Tuning a minibinder against a DUF1643 domain-containing protein

The starting design is a 68-residue minibinder that meets its target, a DUF1643 domain-containing protein from Eubacteriales, through its third and fourth helices and the loop between them. All structures and binding effects here are inferred by computation, not observed.

Target sequence: MRNYNWGITTNVYEGDDIHKRFVLGVSGNNPLICFGINPSTANNQYADKTLHMVEKIANLNGYDGWLMLNIYPQRTTDPNGLDQIRNEEWHIQNLQHITTILKCGNLSLWAAWGKPIMTREYLVECLGDINDLAIKYSCRWIAFGKEEGEIINCVTVEGHPRHPSRLPLASRYIGYEVAHYFR

Starting binder: QDPHKELKEEIRRKLKNGEITPEQGLQILLENGVDPEEYYNDYVADDDEESEKFFAFIDFLFPYIMSQ

A model of the two together, with the target as the first chain:
């Protein structure tokens, strides 16, 4: 008999049951920090494909936990469902949660939002504010991708970091530059 | 260098055209000795112009691979 469960148990959850989520993950002394575009409908009791990939990559790279953070905290089934106008209170709350995590300093931040960062103009503005925090606390961006010879292919054709659900299981990482969004 | 390259592309074309189901695609991989994890890794990062039907197959493979 096949026992298919996602095998993901989480013990970190910040958000509400319906509208927004700021943090989801597994606590640790050195967790892998991942930024997606916005939270899916997954809850803290079950993981979806995205969270399973995040946990697998964290384990393969020696992290003892992982935290899924978001460019914008609004829950949707897909980014096309995001509100047209940014909720400023939600954005501020999101930055507060991100600050709490990043303030220990010198973390690697896994960029994983993909092309959906272009779905709303305010998403790049959110990334700008998050990047200000990353700079303030000496954090560095990385992205994962397929090793192709001596190159790690970690970006889409348009230069966006790949979403965890679009990564090979044996992905490798490299430094990623977010500055191209702010020209 | 991939001895199964032609087969992998044929499965992809048939999935895009609706000629086979995800279950049939998996069956073809297994019958021909192609590791479904290898197929997943080869095609999961496809960015441009890939059909929704093909990505549905990639997503179908994930739980199968994880259950092995």
């Amino acid at each position: 008999m096949r026992n298919y469960n996602w095998g993901i148990t989480t013990n970190v959850y910040e958000g509400d049951d319906i509208h927004k989520r700021f943090v989801l993950g597994v606590s640790g002394n050195n967790p892998l920090i991942c930024f997606g575009i916005n939270p899916s409908t997954a809850n803290n009791q079950y993981a979806d494909k995205t969270l399973h990939m995040v946990e697998k990559i964290a384990n393969l790279n020696g992290y003892d936990g992982w935290l899924m953070l978001n460019i914008y905290p609004q829950r949707t089934t897909d980014p096309n469902g995001l509100d047209q106008i940014r909720n400023e209170e939600w954005h501020i709350q999101n930055l507060q949660h991100i600050t709490t995590i990043l303030k220990c300093g010198n973390l690697s931040l896994w960029a994983a939002w993909g092309k959906p960062i272009m779905t709303r103009e305010y998403l790049v503005e959110c990334l700008g504010d998050i990047n200000d925090l990353a700079i303030k606390y000496s954090c560095r961006w990385i992205a994962f991708g397929k090793e192709e010879g001596e190159i790690i292919n970690c970006v889409t054709v348009e230069g966006h970091p790949r979403h965890p659900s679009r990564l090979p299981l044996a992905s490798r990482y490299i430094g990623y530059e977010v500055a191209h969004y702010f020209r | 260098q991939d001895p199964h390259k032609e087969l992998k592309e044929e499965i992809r074309r048939k999935l895009k055209n609706g000629e086979i189901t995800p279950e049939q695609g998996l069956q073809i991989l297994l019958e021909n000795g192609v590791d479904p994890e290898e197929y997943y890794n080869d095609y999961v990062a496809d960015d441009d112009e890939e059909s929704e039907k093909f990505f549905a197959f990639i997503d179908f493979l994930f739980p199968y691979i994880m259950s092995q």

The binder's third helix lies along the target's Pro168 and Leu169, its loop reaches Arg162 and Arg166, and its fourth helix sits by Trp6, Lys49, His52 and Met53. Each mutant is built from, and compared with, the best design so far, called the incumbent. All edits are to the binder.

Is Asp59→Pro + Pro63→Asp + Gln68→Asn bad news for predicted binding? Yes, it suffers, and the incumbent stays. In the fourth helix, Asp59 forms salt bridges with the target's Lys49 and Arg166, whereas proline merely rests against the target's Gln45 and Tyr46. Asp63 only grazes that glutamine, and Asn68 makes no lasting contact. Lost charge pairing is a plausible cause, despite new contacts elsewhere.

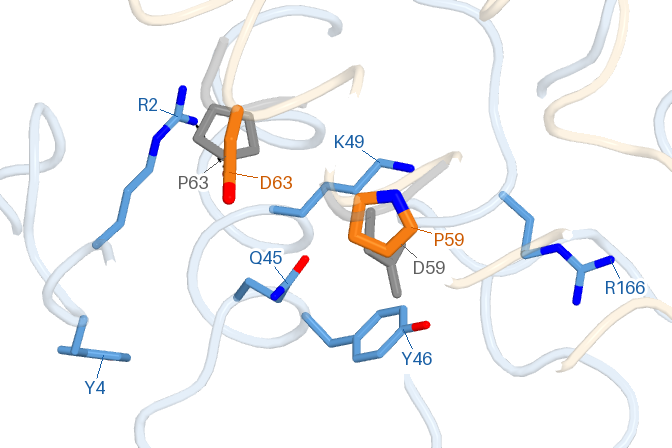
Asp59→Pro + Pro63→Asp near the target's Gln45, Tyr46, Lys49 and Arg166, with old side chains gray, new ones orange and target residues blue. These views use one predicted model apiece and draw its polar contacts as dashes; only those that persist from model to model count as bonds in the text.

With Glu37→Met + Asp42→Tyr + Ala45→Tyr, does the modelled binder hold on any differently? Yes, its predicted hold is much weaker. Met37 keeps the contact with the target's Leu169, but Tyr42 gives up a salt bridge to Lys146. In the loop, Tyr45 spreads across more of the target than alanine does, hydrogen bonding to Arg162 and the Asn153 backbone. More contact need not mean a better design, and these contacts leave the size of the drop unexplained.

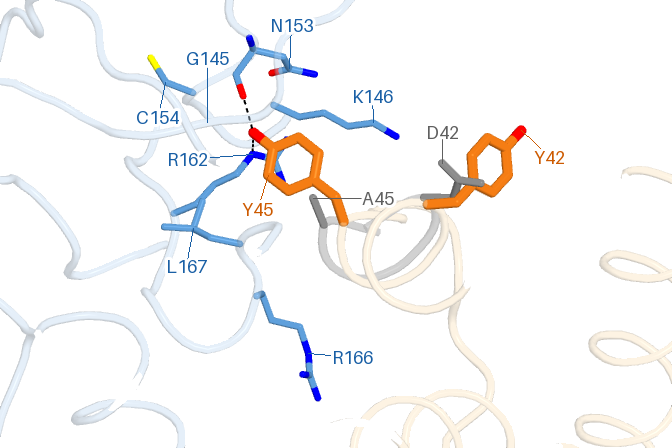
Asp42→Tyr + Ala45→Tyr beside the target's Lys146, Asn153 and Arg162.

Might Val44→Gly + Ala45→Pro + Pro63→Asp make this a weaker binder in the model? Yes, far weaker by prediction, with no reliable placement on the target. In the incumbent's loop, Val44 nestles against the target's Arg166, Leu167 and Pro168, and the Ala45 backbone hydrogen bonds to Arg162. Glycine removes the valine's side chain and may loosen the loop, but no edit can be blamed individually.

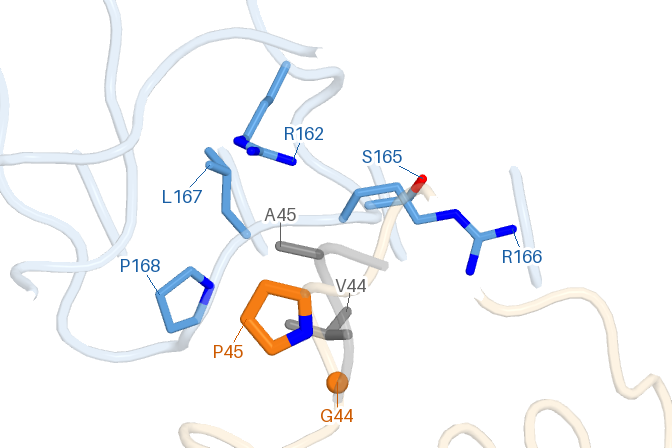
Val44→Gly + Ala45→Pro near the target's Arg162, Arg166, Leu167 and Pro168.

Should I expect Tyr40→Phe + Val44→Pro + Tyr64→Arg to boost binding? No, expect a steep decline, and the complex cannot be modelled with confidence. Phenylalanine lacks the hydroxyl that Tyr40, in the third helix, can offer the target's Lys49, and proline restricts the loop's backbone. Tyr64 has no lasting target contact to lose.

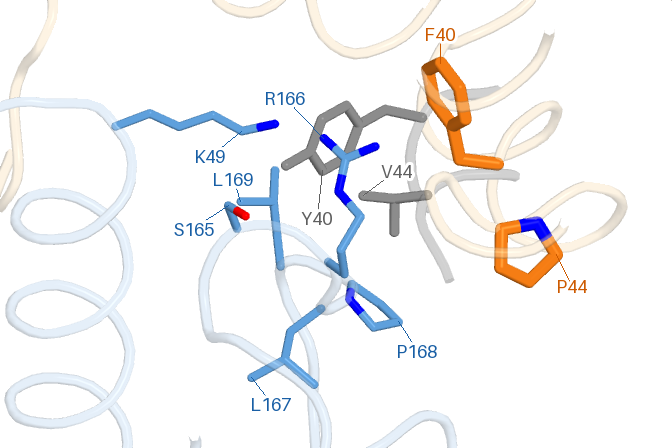
Tyr40→Phe + Val44→Pro overlaid on the incumbent's pose, by the target's Lys49, Pro168 and Leu169.

Does Asp42→Asn + Asp47→Glu + Phe62→Tyr spell bad news for predicted binding? No, good news: computed binding rises, and this mutant becomes the incumbent. Tyr62 keeps phenylalanine's seat against the target's Trp6, Lys49, His52 and Met53 and adds a hydrogen bond to that histidine. The longer Glu47 preserves the salt bridge to the target's Arg162 and reaches the Val157 backbone. These gains may outweigh the Lys146 salt bridge that Asn42 gives up, though the credit cannot be divided.

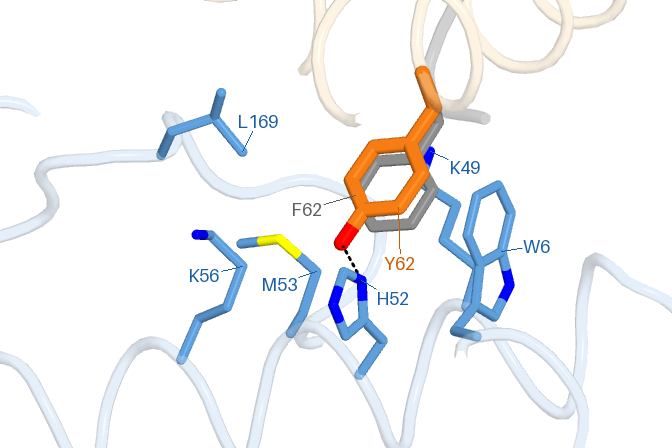
Phe62→Tyr among the target's Trp6, Lys49, His52 and Met53.

If we swap in Asn41→Glu + Tyr62→His + Met66→Asp, does the predicted grip change? Yes, it loosens greatly, and the binder's position becomes uncertain. In the incumbent, Asn41 hydrogen bonds to the backbone of the target's Leu169, and Met66 lies against Trp6, His52, Lys56 and Leu169. A smaller, more polar ring at 62 and a short acid at 66 probably cover this partly hydrophobic patch poorly.

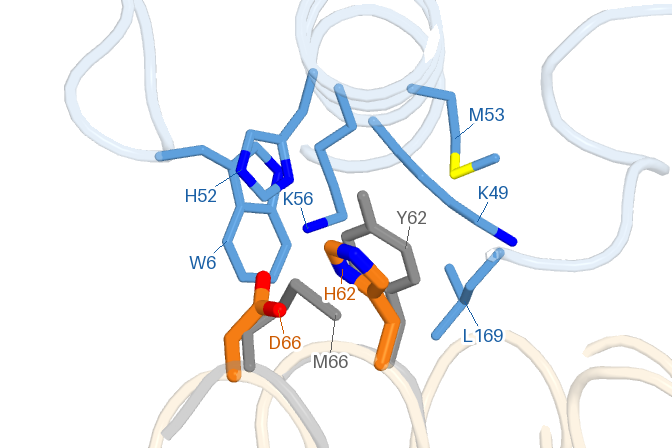
Tyr62→His + Met66→Asp overlaid on the incumbent's pose, near the target's Trp6, His52 and Lys56.

Could you tell me whether Val44→Asp + Ile58→Tyr + Pro63→Val weakens modelled binding? It does, by a wide predicted margin. Asp44 loses the valine's contacts, and nearby Glu47 loses its salt bridge to the target's Arg162, suggesting a disturbed loop. In the fourth helix, Tyr58 only brushes the target's Lys49, as isoleucine does, while Val63 keeps proline's contact with Trp6 and adds the target's Gln45 and Tyr46.

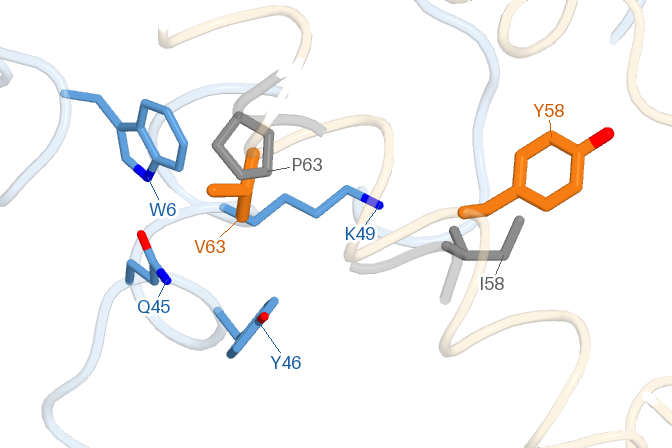
Ile58→Tyr + Pro63→Val near the target's Trp6, Gln45, Tyr46 and Lys49.

Is a boost in binding to be expected from Asn42→Asp + Val44→Ala + Pro63→Asp? No, a large decline is predicted. Asp42 restores the salt bridge to the target's Lys146, and Asp63 still touches Trp6. Ala44 makes a backbone hydrogen bond to the target's Arg166 but loses the valine's snug fit against Arg166, Leu167 and Pro168. That fit may matter more than the recovered charge pair.

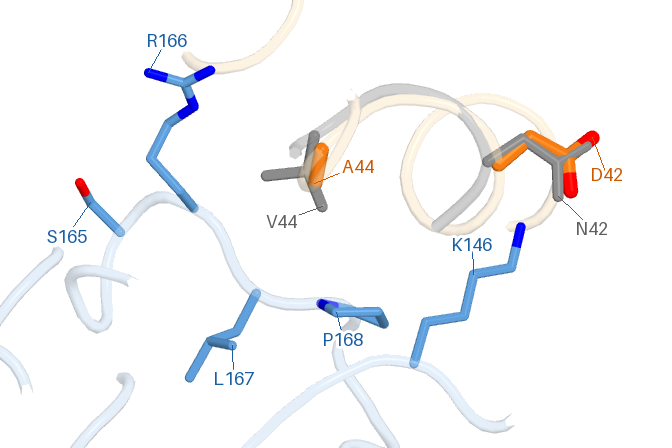
Asn42→Asp + Val44→Ala beside the target's Lys146, Arg166, Leu167 and Pro168.

Is Val44→Met + Tyr62→Leu + Met66→Phe bad news for computed binding? Yes, it suffers badly, and no trustworthy arrangement emerges. All three replacements are hydrophobic, so shape may matter as much as greasiness. Methionine is longer than valine, phenylalanine is stiffer than methionine, and leucine offers neither a ring nor a hydrogen bond to the target's His52.

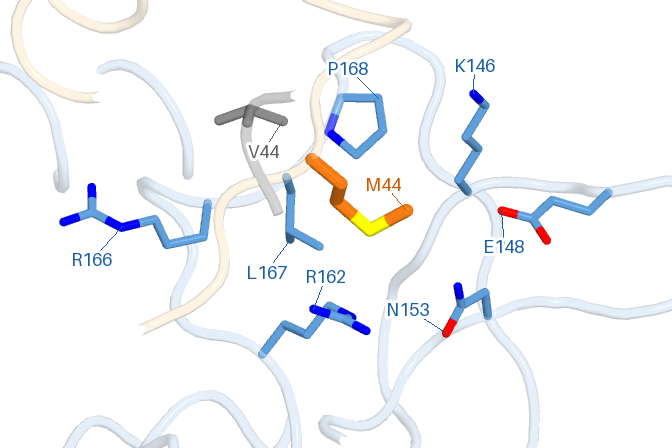
Val44→Met near the target's Arg162, Arg166, Leu167 and Pro168.

Does the Glu37→Lys + Glu47→Leu + Phe55→Asn mutant hold on differently in the model? Yes, it is predicted to lose much of its hold. Lys37 still touches the target's Leu169, but uncharged Leu47 abandons Thr156, Val157 and Arg162 for Arg166. In the fourth helix, Asn55 loses the contact that phenylalanine makes with Arg166. A new salt bridge from the binder's Asp48 to that arginine apparently cannot compensate.

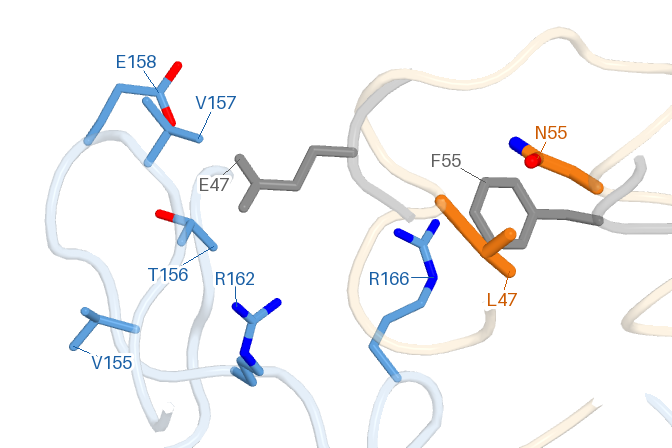
Glu47→Leu + Phe55→Asn near the target's Thr156, Val157, Arg162 and Arg166.

I wonder, does Glu37→Phe + Glu47→Met + Pro63→Leu make a weaker predicted binder? Yes, a much weaker one. Phe37 stays on the target's Leu169, and Leu63 touches Tyr46 as well as Trp6. Met47, like leucine before it, drops the salt bridge to the target's Arg162 and turns to Arg166. The repeat suggests that position 47 needs an acid.

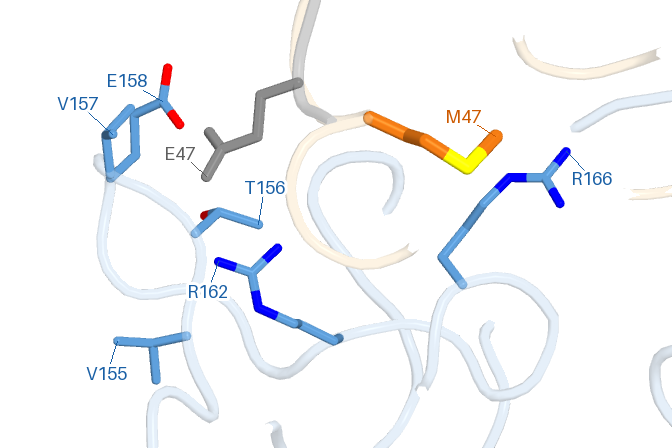
Glu47→Met by the target's Thr156, Val157, Arg162 and Arg166.

Should I expect stronger binding from Tyr40→Phe + Glu49→Lys + Phe55→Lys? No, expect a sharp fall, with no dependable model of the complex. The binder again loses its Tyr40 hydroxyl and its Phe55 ring. Its Glu49, in the loop, has no lasting target contact, but the added positive charges may be unwelcome near a surface rich in lysine and arginine.

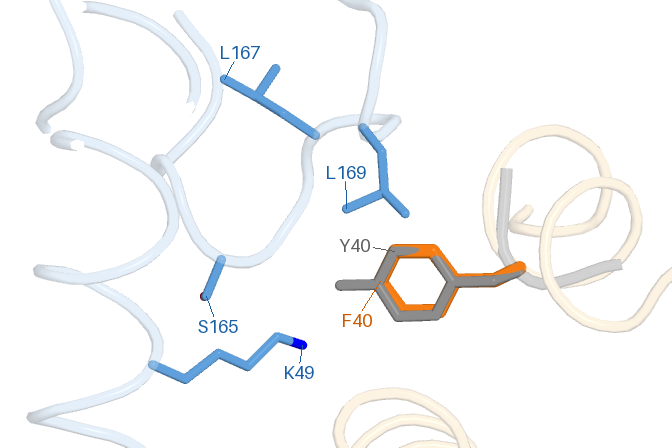
Tyr40→Phe overlaid on the incumbent's pose, beside the target's Lys49, Leu167 and Leu169.

Would Ala45→Pro + Glu47→Asp + Glu49→Asp be bad news for predicted binding? No, it rises, and this mutant takes over as the incumbent. Pro45 trades alanine's backbone hydrogen bond for close contact with the target's Lys146, Arg162 and Pro168. Asp47 keeps the Arg162 salt bridge, while Asp49 stays off the target. The binder also shifts: its Glu37 and Asn41 let go of the target's Leu169, Tyr40 reaches Met53, and the backbones of Asn41 and Asn42 hydrogen bond to Ala170 and Lys146, respectively. Pro45 fared badly earlier alongside Gly44 and Asp63, so its value may depend on its company.

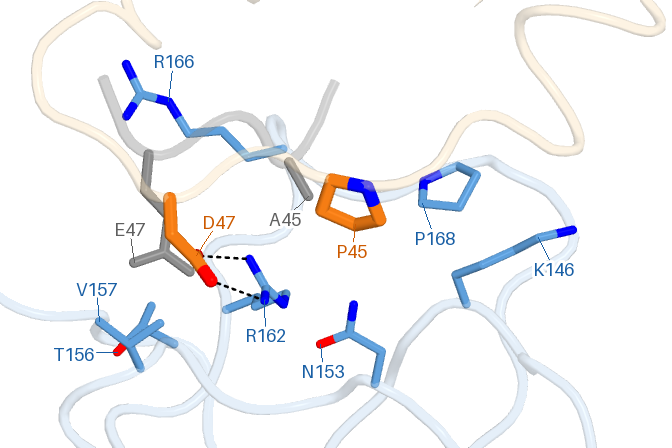
Ala45→Pro + Glu47→Asp near the target's Lys146, Val157, Arg162 and Pro168.

If we swap in Tyr40→Trp + Glu52→Ala + Phe55→His, is the modelled hold any different? Yes, it is predicted to be far weaker. Trp40 touches the target's Lys49 and Met53 but loses tyrosine's hydrogen bonds to Lys49 and the Leu169 backbone. In the fourth helix, Ala52 forfeits a salt bridge to the target's Arg166, although His55 still lies against that arginine. The lost polar links plausibly contribute, as may the retreat of the binder's Tyr62 from Met53.

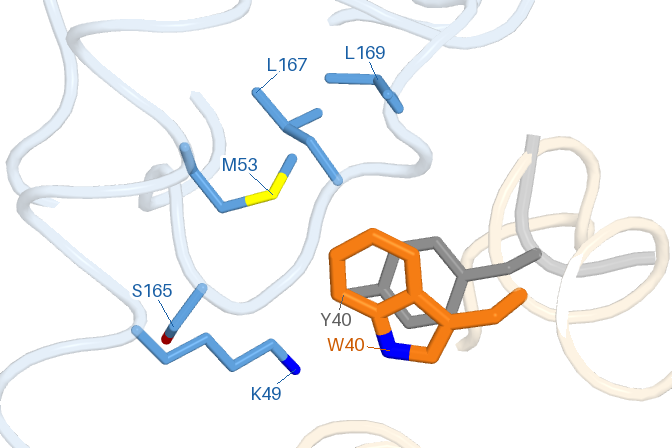
Tyr40→Trp beside the target's Lys49, Met53 and Leu169.

Might Glu52→Asp + Asp59→Thr + Tyr62→Glu leave the predicted binding weaker? Yes, far weaker, and the model cannot settle on where the binder sits. All three edits fall on the fourth helix's contact face. Asp52 has less reach toward the target's Arg166, Thr59 cannot form a salt bridge with Lys49, and Glu62 replaces the ring beside Trp6 and Met53 with a charge. Any of these could be responsible.

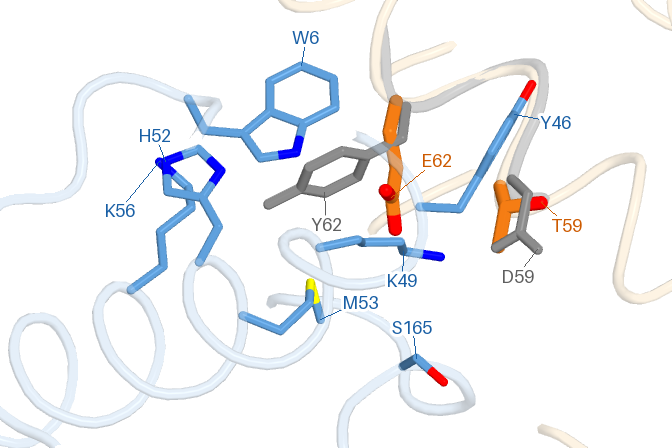
Asp59→Thr + Tyr62→Glu overlaid on the incumbent's pose, near the target's Trp6, Tyr46, Lys49 and His52.

The best design overall carries Asp42→Asn + Ala45→Pro + Glu49→Asp + Phe62→Tyr, with position 47 back at aspartate. It is predicted to bind far better than the start, through a confidently modelled interface.

Final binder: QDPHKELKEEIRRKLKNGEITPEQGLQILLENGVDPEEYYNNYVPDDDDESEKFFAFIDFLYPYIMSQ

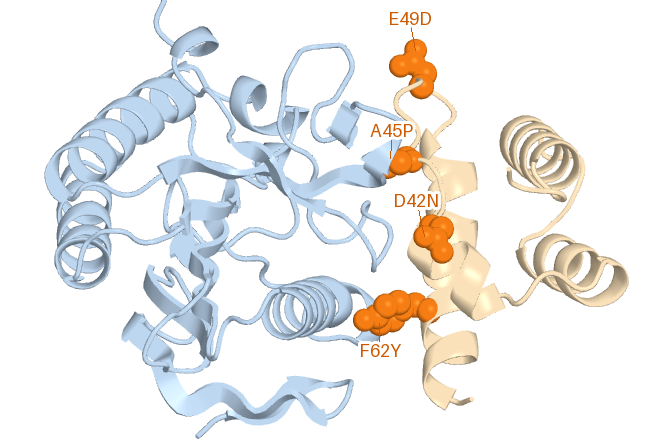
The whole final complex, with the target pale blue, the binder pale orange and side chains that differ from the start as orange spheres.

So what does this target want? Since every mutant combines edits, the lessons are inferences. The predictions favor acids facing its positive charges: aspartate or glutamate at binder position 47 for Arg162, Glu52 for Arg166 and Asp59 for Lys49. They favor tyrosines that both cover surface and hydrogen bond, at 40 for the target's Lys49 and at 62 for His52, with Phe55 against Arg166 and Met66 against Trp6. In the loop they favor compact, nonpolar Val44 and Pro45, both ending up beside the target's Lys146, with Tyr43 against Leu167 and Pro168.

The predictions argue against replacing Val44, putting hydrophobic side chains at 47, exchanging Tyr40 for other aromatics, or giving up the six-membered rings at 55 and 62.